Q: The target is a DUF5655 domain-containing protein from Eubacteriales: MTDDELLFFDSMPQMLPIYEAFCQGLADRGLAFTAKVSRTQISLRNRYVFAAVSLPWRKVKGWPEEYLLVSLGLSYHKESPRVAVATEPYPNRWTHHILLTTSKEVDAELLDWTEEAYRFALIK

The starting nanobody, numbered sequentially along its chain, is: QVQLVESGGGLVQAGGSLRLSCAASGFDFDDYRMGWYRQAPGKQRELVAAIPEEDDTYYADFVKGRFTISRGNAKNTVYLQMNSLSVEDTAVYYCATGEDWADVIGYPRYWGQGTQVTVSS

A model of the two together, with the target as the first chain:
């Protein structure tokens, strides 16, 4: 965990354990990546960005006040009640946004989806 | 503040070439999915090409290998090389920043002023 990653969570430090659980889950699966911290997100990359995390920075109706947003890139539209929003900026490039409010939500399903995004980024 | 400034448009004969440039400032350029869009009179704006990362590109079907998008991250610039132009390519071309990965809106937030490309027969 870099100093930049820790500083990213200064505004909402209760979300840091969720991010730590997410990164640990990827590491436990042997998925090597680099993290890049910017003002609005932390992006996770192998060959390309496969996932990003962010904190609330705008109000969205129906969303909790505090969450970690996990954004995953896939080549198709994954349908699940856990996907709060999905967008298709280009044909066959879908970004899926999942709201996490507890570290227990970093589960096998989320990590399976993230690994799928990881593999897609390697081959695209 | 975010700024996108296009250049390189103009009048060209069919079969000719133009190179568009988009100079970007005011944001972490490397983190953003960049793209070129166009709007012909009476039509909706449409995606021409996107470059979410260097060497990761998308082209609309009508491009048919004629255009090449590239980005110089050290120069904060996106380019569109347009070859074999036809009258159907006449439009205002816009550089736009797509979403960063965390943006849930799903459409570009910031647009340049546009540069006119006119292809004469």
């Amino acid at each position: 965990m870099t100093d930049d990653e820790l500083l990213f969570f200064d505004s909402m430090p209760q979300m840091l354990p969720i991010y730590e659980a997410f990164c640990q889950g990827l590491a436990d699966r042997g998925l090597a990546f680099t993290a890049k911290v910017s003002r609005t997100q932390i992006s996770l990359r192998n060959r390309y960005v496969f996932a990003a995390v962010s904190l609330p920075w705008r109000k969205v109706k129906g969303w909790p006040e505090e969450y970690l947003l996990v954004s995953l890139g896939l080549s198709y539209h994954k349908e699940s009640p856990r996907v709060a929003v999905a967008t298709e900026p280009y044909p066959n490039r879908w970004t899926h946004h999942i709201l996490l409010t507890t570290s227990k939500e970093v589960d096998a399903e989320l990590l399976d989806w993230t690994e799928e995004a990881y593999r897609f980024a390697l081959i695209k | 503040q975010v700024q996108l400034v296009e250049s390189g448009g103009g009048l060209v004969q069919a079969g000719g070439s133009l190179r568009l440039s988009c100079a970007a400032s005011g944001f972490d350029f490397d983190d953003y999915r960049m793209g070129w869009y166009r709007q012909a009179p009476g039509k909706q704006r449409e995606l021409v090409a996107a470059i979410p990362e260097e060497d990761d590109t998308y082209y609309a079907d009508f491009v048919k290998g004629r255009f090449t998008i590239s980005r110089g991250n050290a120069k904060n610039t996106v380019y569109l090389q347009m070859n074999s132009l036809s009258v159907e390519d006449t439009a205002v071309y816009y550089c736009a920043t797509g979403e960063d990965w965390a943006d849930v809106i799903g459409y570009p937030r910031y647009w340049g002023q546009g540069t006119q490309v006119t292809v004469s027969s």

A: All structures and outcomes here are predictions, and none has been checked by experiment.

Q: What happens with D55I/D56N/Y58F in the binder's CDR2?

A: In the parent, Asp55 makes a backbone hydrogen bond to target Tyr48. Asp56 touches that tyrosine and forms salt bridges with target Arg93 and Lys124, while Tyr58 rests on target Tyr90 and Pro91. The variant is a far poorer predicted binder and cannot be placed reliably. Lost negative charge may contribute.

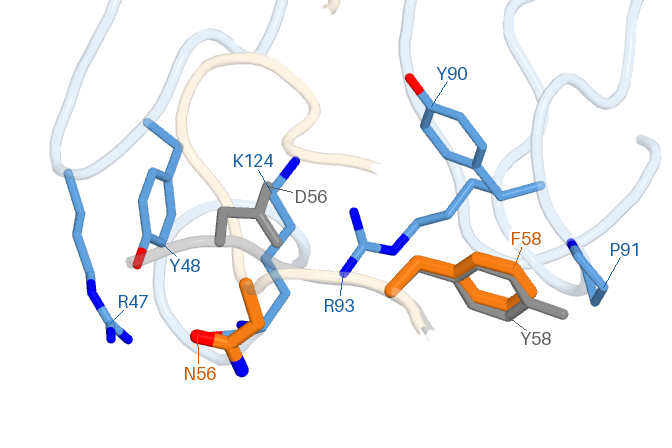
Y58F and D56N, laid onto the parent's pose near target Tyr48, Tyr90 and Arg93, with old side chains gray, new ones orange and target residues blue. Dashes in these pictures mark polar contacts in a single prediction; the text counts only contacts that most of the models share.

Q: And D31Y/A50F/P52N?

A: Asp31 in CDR1 pairs with target Lys36 and hydrogen-bonds to Ser38; binder Ala50 and Pro52 lie against target Tyr90. This variant is far inferior by the score, with no dependable pose. Crowding or a lost salt bridge could be responsible.

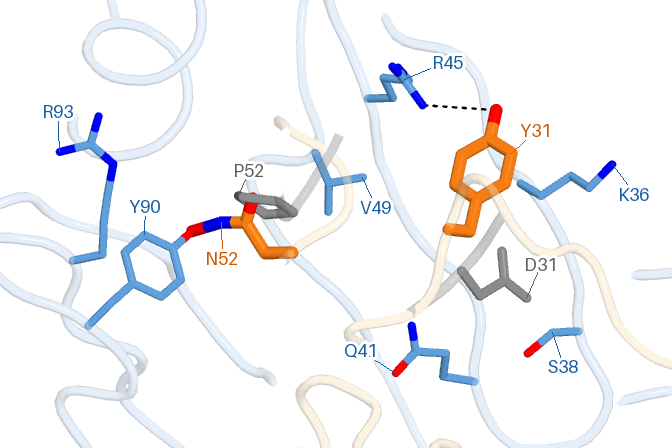
D31Y and P52N near target Lys36, Ser38 and Tyr90.

Q: What about D31E/E53R/E99T?

A: Besides Asp31, this changes Glu53, which pairs with target Arg45 and contacts Tyr48 and Val49, and Glu99, which grazes target Thr87 and Pro89. It is a much poorer predicted binder. Its placement is uncertain, but the new arginine might repel target Arg45.

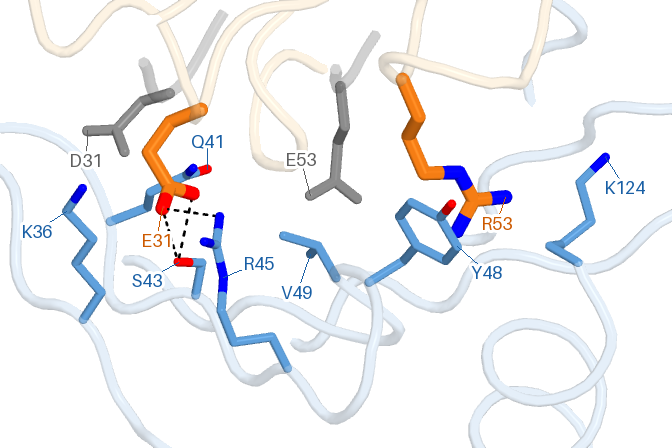
E53R and D31E near target Lys36, Arg45 and Tyr48.

Q: How does D56S fare?

A: It replaces the aspartate that reaches target Tyr48, Arg93 and Lys124. The variant is inferior by the score. No trustworthy pose emerges, though serine plausibly lacks the charge that suits this basic patch.

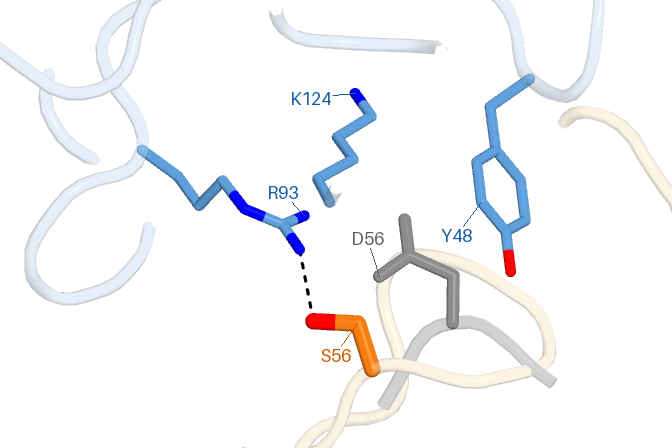
D56S beside target Tyr48, Arg93 and Lys124.

Q: And D55G/I105V/G106A?

A: The Asp55 backbone bonds to target Tyr48; in CDR3, Ile105 leans on target Arg58 and Gly106 skims target Thr87. The result is a far poorer predicted binder, without a reliable pose to explain why. The starting design remains the parent.

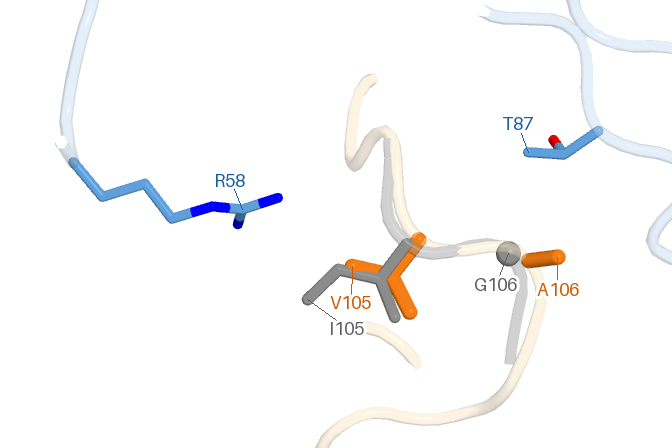
I105V and G106A near target Arg58 and Thr87.

Q: What does E53D/W101F/I105E do?

A: Glu53 pairs with target Arg45, and Ile105 touches target Arg58. Trp101 in CDR3 lies against target Val49, Ala52 and Gly73, with backbone hydrogen bonds to Gln41 and Ser71. This variant is a better predicted binder and becomes the parent.

Asp53 keeps the salt bridge but loses target Val49. Phe101 retains the bond to target Gln41 and nestles against strand residues Val49 through Ala52, Ser71 and Leu72. Glu105 gains a salt bridge to target Arg58, while Val104 leaves target Trp63. The ring's fit and the new charge pair may both help, but their effects are not separated.

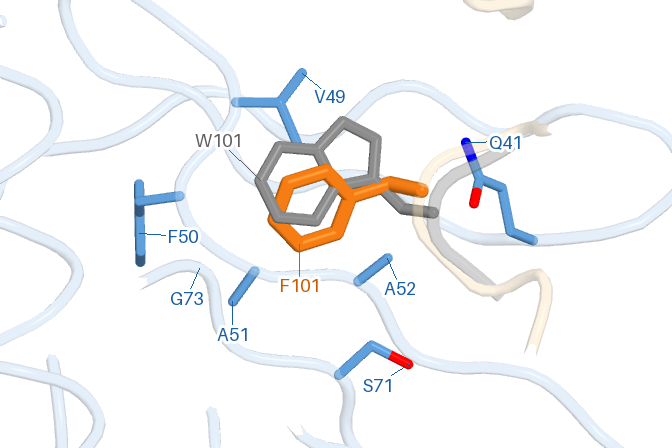
W101F among target Gln41, Val49, Phe50, Ala52 and Ser71.

Q: What about F101V?

A: Phe101 spreads across those target strands and bonds to Gln41. By the score, the variant is far inferior. Valine only brushes the surface, and binder Asp100 loses target Thr40 and Gln41. The short side chain probably leaves the site underfilled.

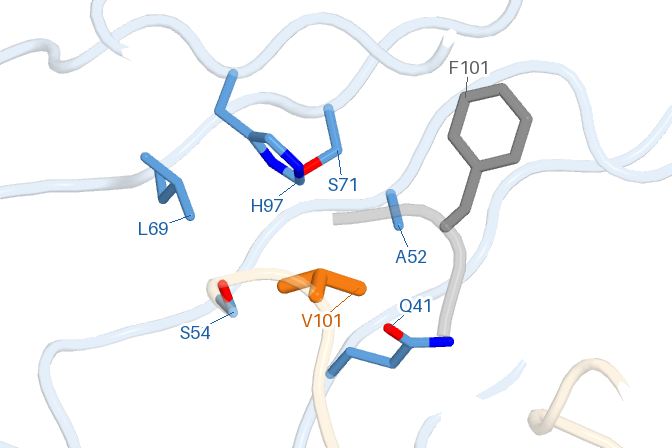
F101V near target Gln41, Ala52 and Ser71, with the old binder laid onto the new pose.

Q: And D56W?

A: Asp56 sits against target Tyr48 and pairs with Arg93 and Lys124. Tryptophan gives a much poorer predicted binder. It contacts target Tyr90 and Arg93 without those salt bridges, and binder Asp53 loses target Arg45, although new charge pairs form elsewhere. Together with D56S, this suggests that the negative charge matters.

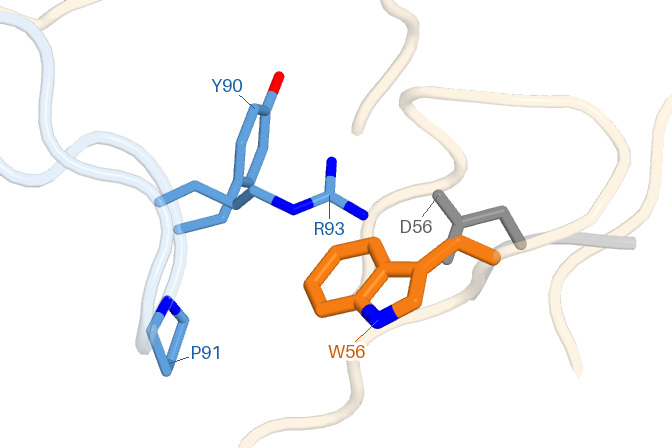
D56W near target Tyr90, Pro91 and Arg93, with the old binder laid onto the new pose.

Q: How does A102S compare?

A: Ala102 in CDR3 touches target Gln41 and makes a backbone hydrogen bond to it. The variant is superior by the score and is carried forward. Serine keeps that bond and adds a side-chain hydrogen bond to the same glutamine, probably securing the loop with little extra bulk.

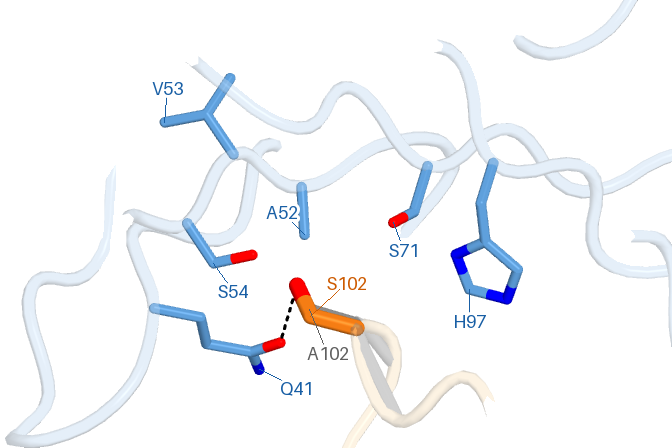
A102S near target Gln41, Ala52 and Ser54.

Q: What happens with Y58A?

A: Tyr58 rests on the target's Tyr90 and Pro91 loop. The variant is a poorer predicted binder. Alanine still reaches Tyr90 but loses Pro91, and contacts shift elsewhere, with binder Asp100 letting go of target Thr40 and Gln41. The ring likely supplies surface that a methyl group cannot.

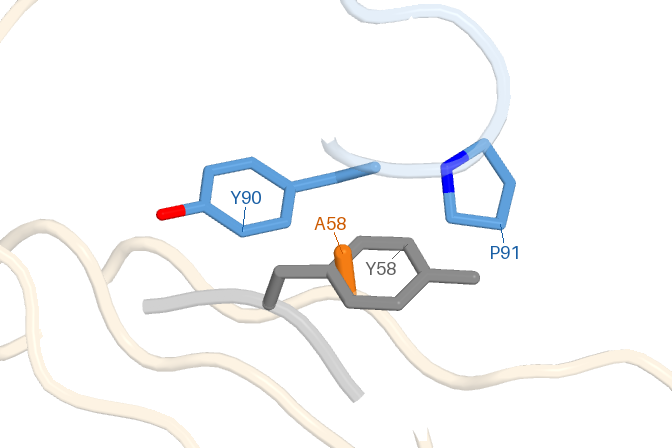
Y58A beside target Tyr90 and Pro91.

Q: And D31T/F101Y/S102T?

A: Asp31 pairs with target Lys36, Phe101 covers the target strands, and Ser102 bonds to target Gln41. The combination is inferior by the score. Tyr101 keeps most of the ring contacts and adds a hydrogen bond to the backbone of target Gly73. However, Thr31 merely touches the lysine, and Thr102 trades its hydrogen bonds for contact with target Ala52 through Ser54. Those losses may explain the result, so tyrosine itself cannot be judged.

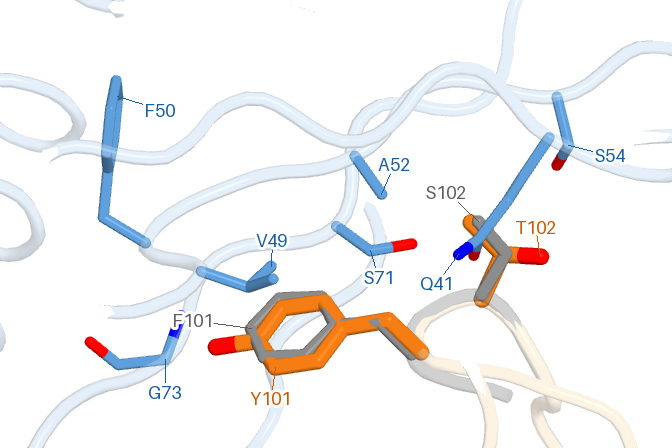
F101Y and S102T near target Gln41, Ala52, Ser54 and Gly73.

Q: What about D53E?

A: This restores the starting residue where Asp53 now contacts only target Arg45. It yields a better predicted binder, which becomes the parent. Glutamate keeps the salt bridge, lies against target Tyr48 and Val49, and hydrogen-bonds to the Val49 backbone. Its extra methylene seems to supply the reach, suggesting that the earlier triple mutation gained despite E53D.

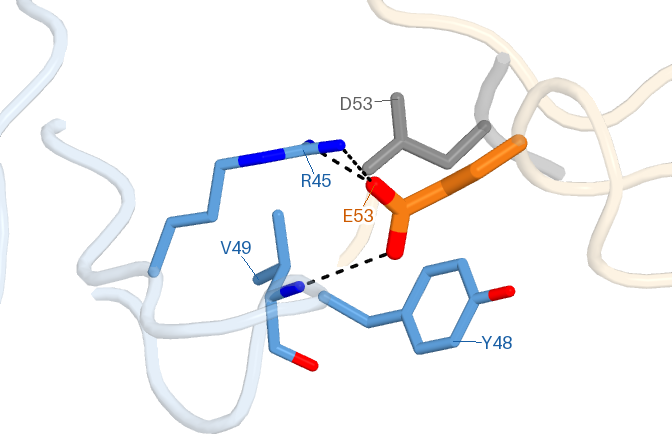
D53E beside target Arg45, Tyr48 and Val49.

Q: How does P52I fare?

A: Pro52 in CDR2 sits against target Tyr90. The variant is far inferior by the score. Isoleucine keeps that contact, while binder Asp55 loses its backbone bond to target Tyr48. The contacts hardly explain so large a drop; proline may help shape the loop.

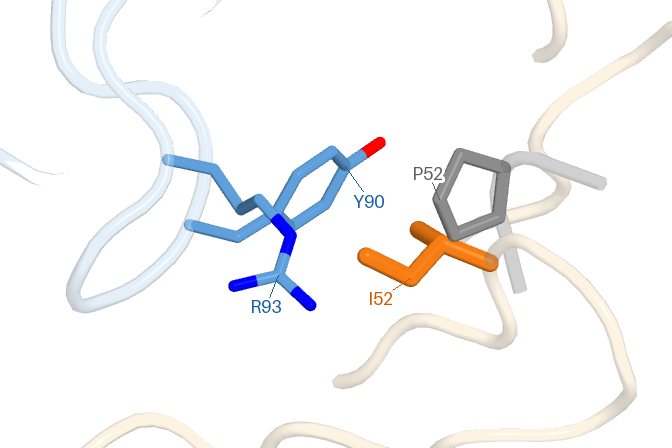
P52I near target Tyr90 and Arg93.

Q: And S102W?

A: Ser102 holds target Gln41 through both backbone and side chain. This variant is a far poorer predicted binder. Tryptophan contacts target Tyr90 instead, and binder Arg33 loses target Pro89 and Thr95. The large ring probably cannot fit where serine sits, shifting the pose.

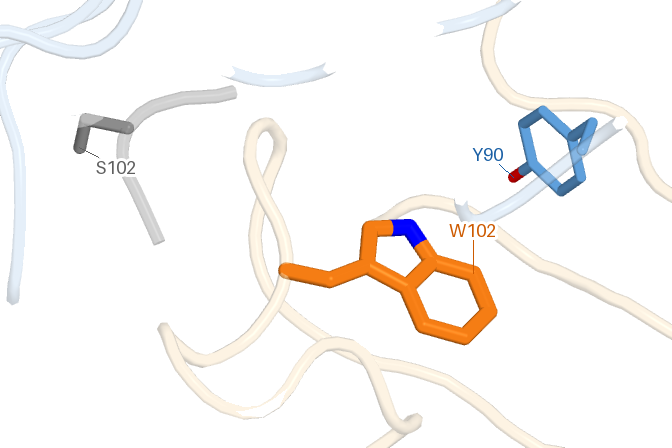
S102W beside target Tyr90, with the old binder laid onto the new pose.

Q: What does F101L do?

A: Phe101 spans target Val49 through Ala52, Ser71 and Leu72. Leucine makes a poorer predicted binder. It touches target Ala51, Ala52, Ser71 and Thr95, but loses the rest, including the backbone bond to Gln41. As with valine, hydrophobicity alone seems unable to replace a broad, flat ring.

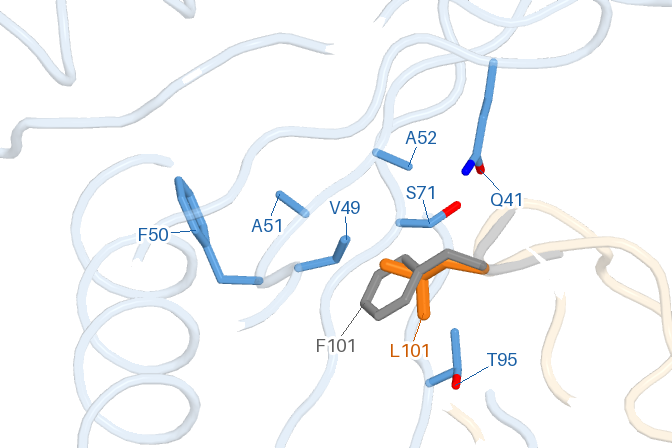
F101L among target Val49, Ala51, Ala52, Ser71 and Thr95.

Q: What about S102L/V104Y/G106S?

A: Ser102 bonds to target Gln41, Val104 touches target His97, and Gly106 grazes target Thr87 and Pro89. By the score, this variant is far inferior. Tyr104 adds contact with target Arg58 and Trp63, Leu102 meets target Thr40, and Ser106 stays peripheral. Binder residues 100 to 102 lose their hydrogen bonds to target Thr40 and Gln41, which likely outweighs the added surface.

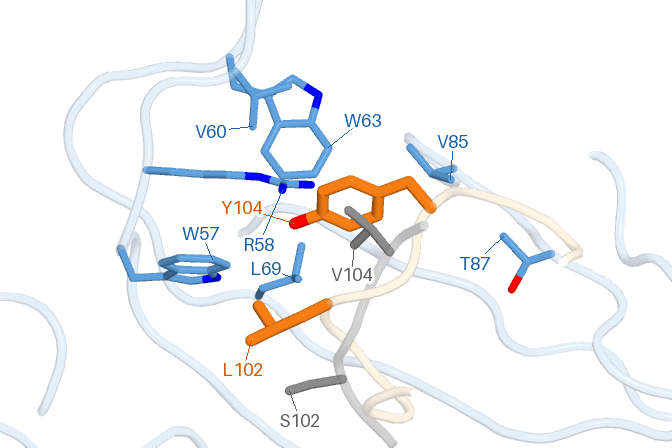
V104Y and S102L with target Arg58, Trp63 and Leu69.

Q: And D31L/Y58F/E105Y?

A: Asp31 and Glu105 pair with target Lys36 and Arg58 respectively, while Tyr58 lies on target Tyr90 and Pro91. The variant is a much poorer predicted binder. Each new residue touches the same partners, but the salt bridges vanish, a likelier cause than the missing hydroxyl at position 58.

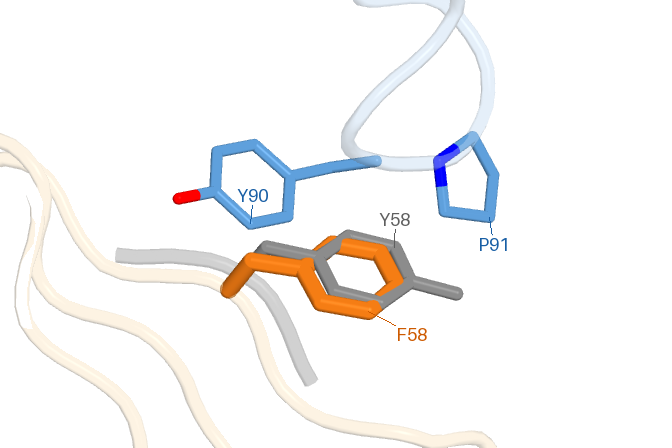
Y58F beside target Tyr90 and Pro91.

Q: Which design is best overall?

A: The one carrying W101F/A102S/I105E, a far better predicted binder than the start, with a moderately confident modelled interface: QVQLVESGGGLVQAGGSLRLSCAASGFDFDDYRMGWYRQAPGKQRELVAAIPEEDDTYYADFVKGRFTISRGNAKNTVYLQMNSLSVEDTAVYYCATGEDFSDVEGYPRYWGQGTQVTVSS

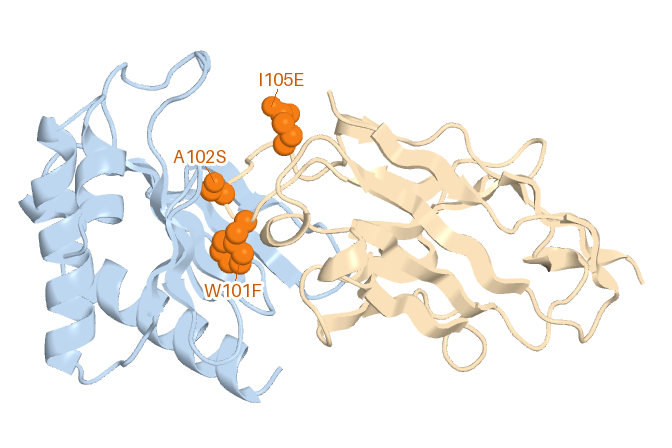
The final complex, with the target pale blue, the binder pale orange and the side chains changed by W101F/A102S/I105E as orange spheres.

Q: What does this target want from a binder?

A: The predictions favor acidic binder residues facing the target's basic ones: Asp31 at Lys36, Glu53 at Arg45, Asp56 at Arg93 and Lys124, and Glu105 at Arg58. Single mutations support glutamate's reach at 53 and aspartate at 56, whereas positions 31 and 105 change only in combinations.

In CDR3, they favor phenylalanine at 101 against the target strands and a small hydrogen-bonding serine at 102 beside target Gln41. In CDR2, they favor proline at 52 and an aromatic ring at 58 around target Tyr90. They argue against removing the charge pairs, replacing that proline, shrinking the rings at 58 and 101, or putting bulk at 102.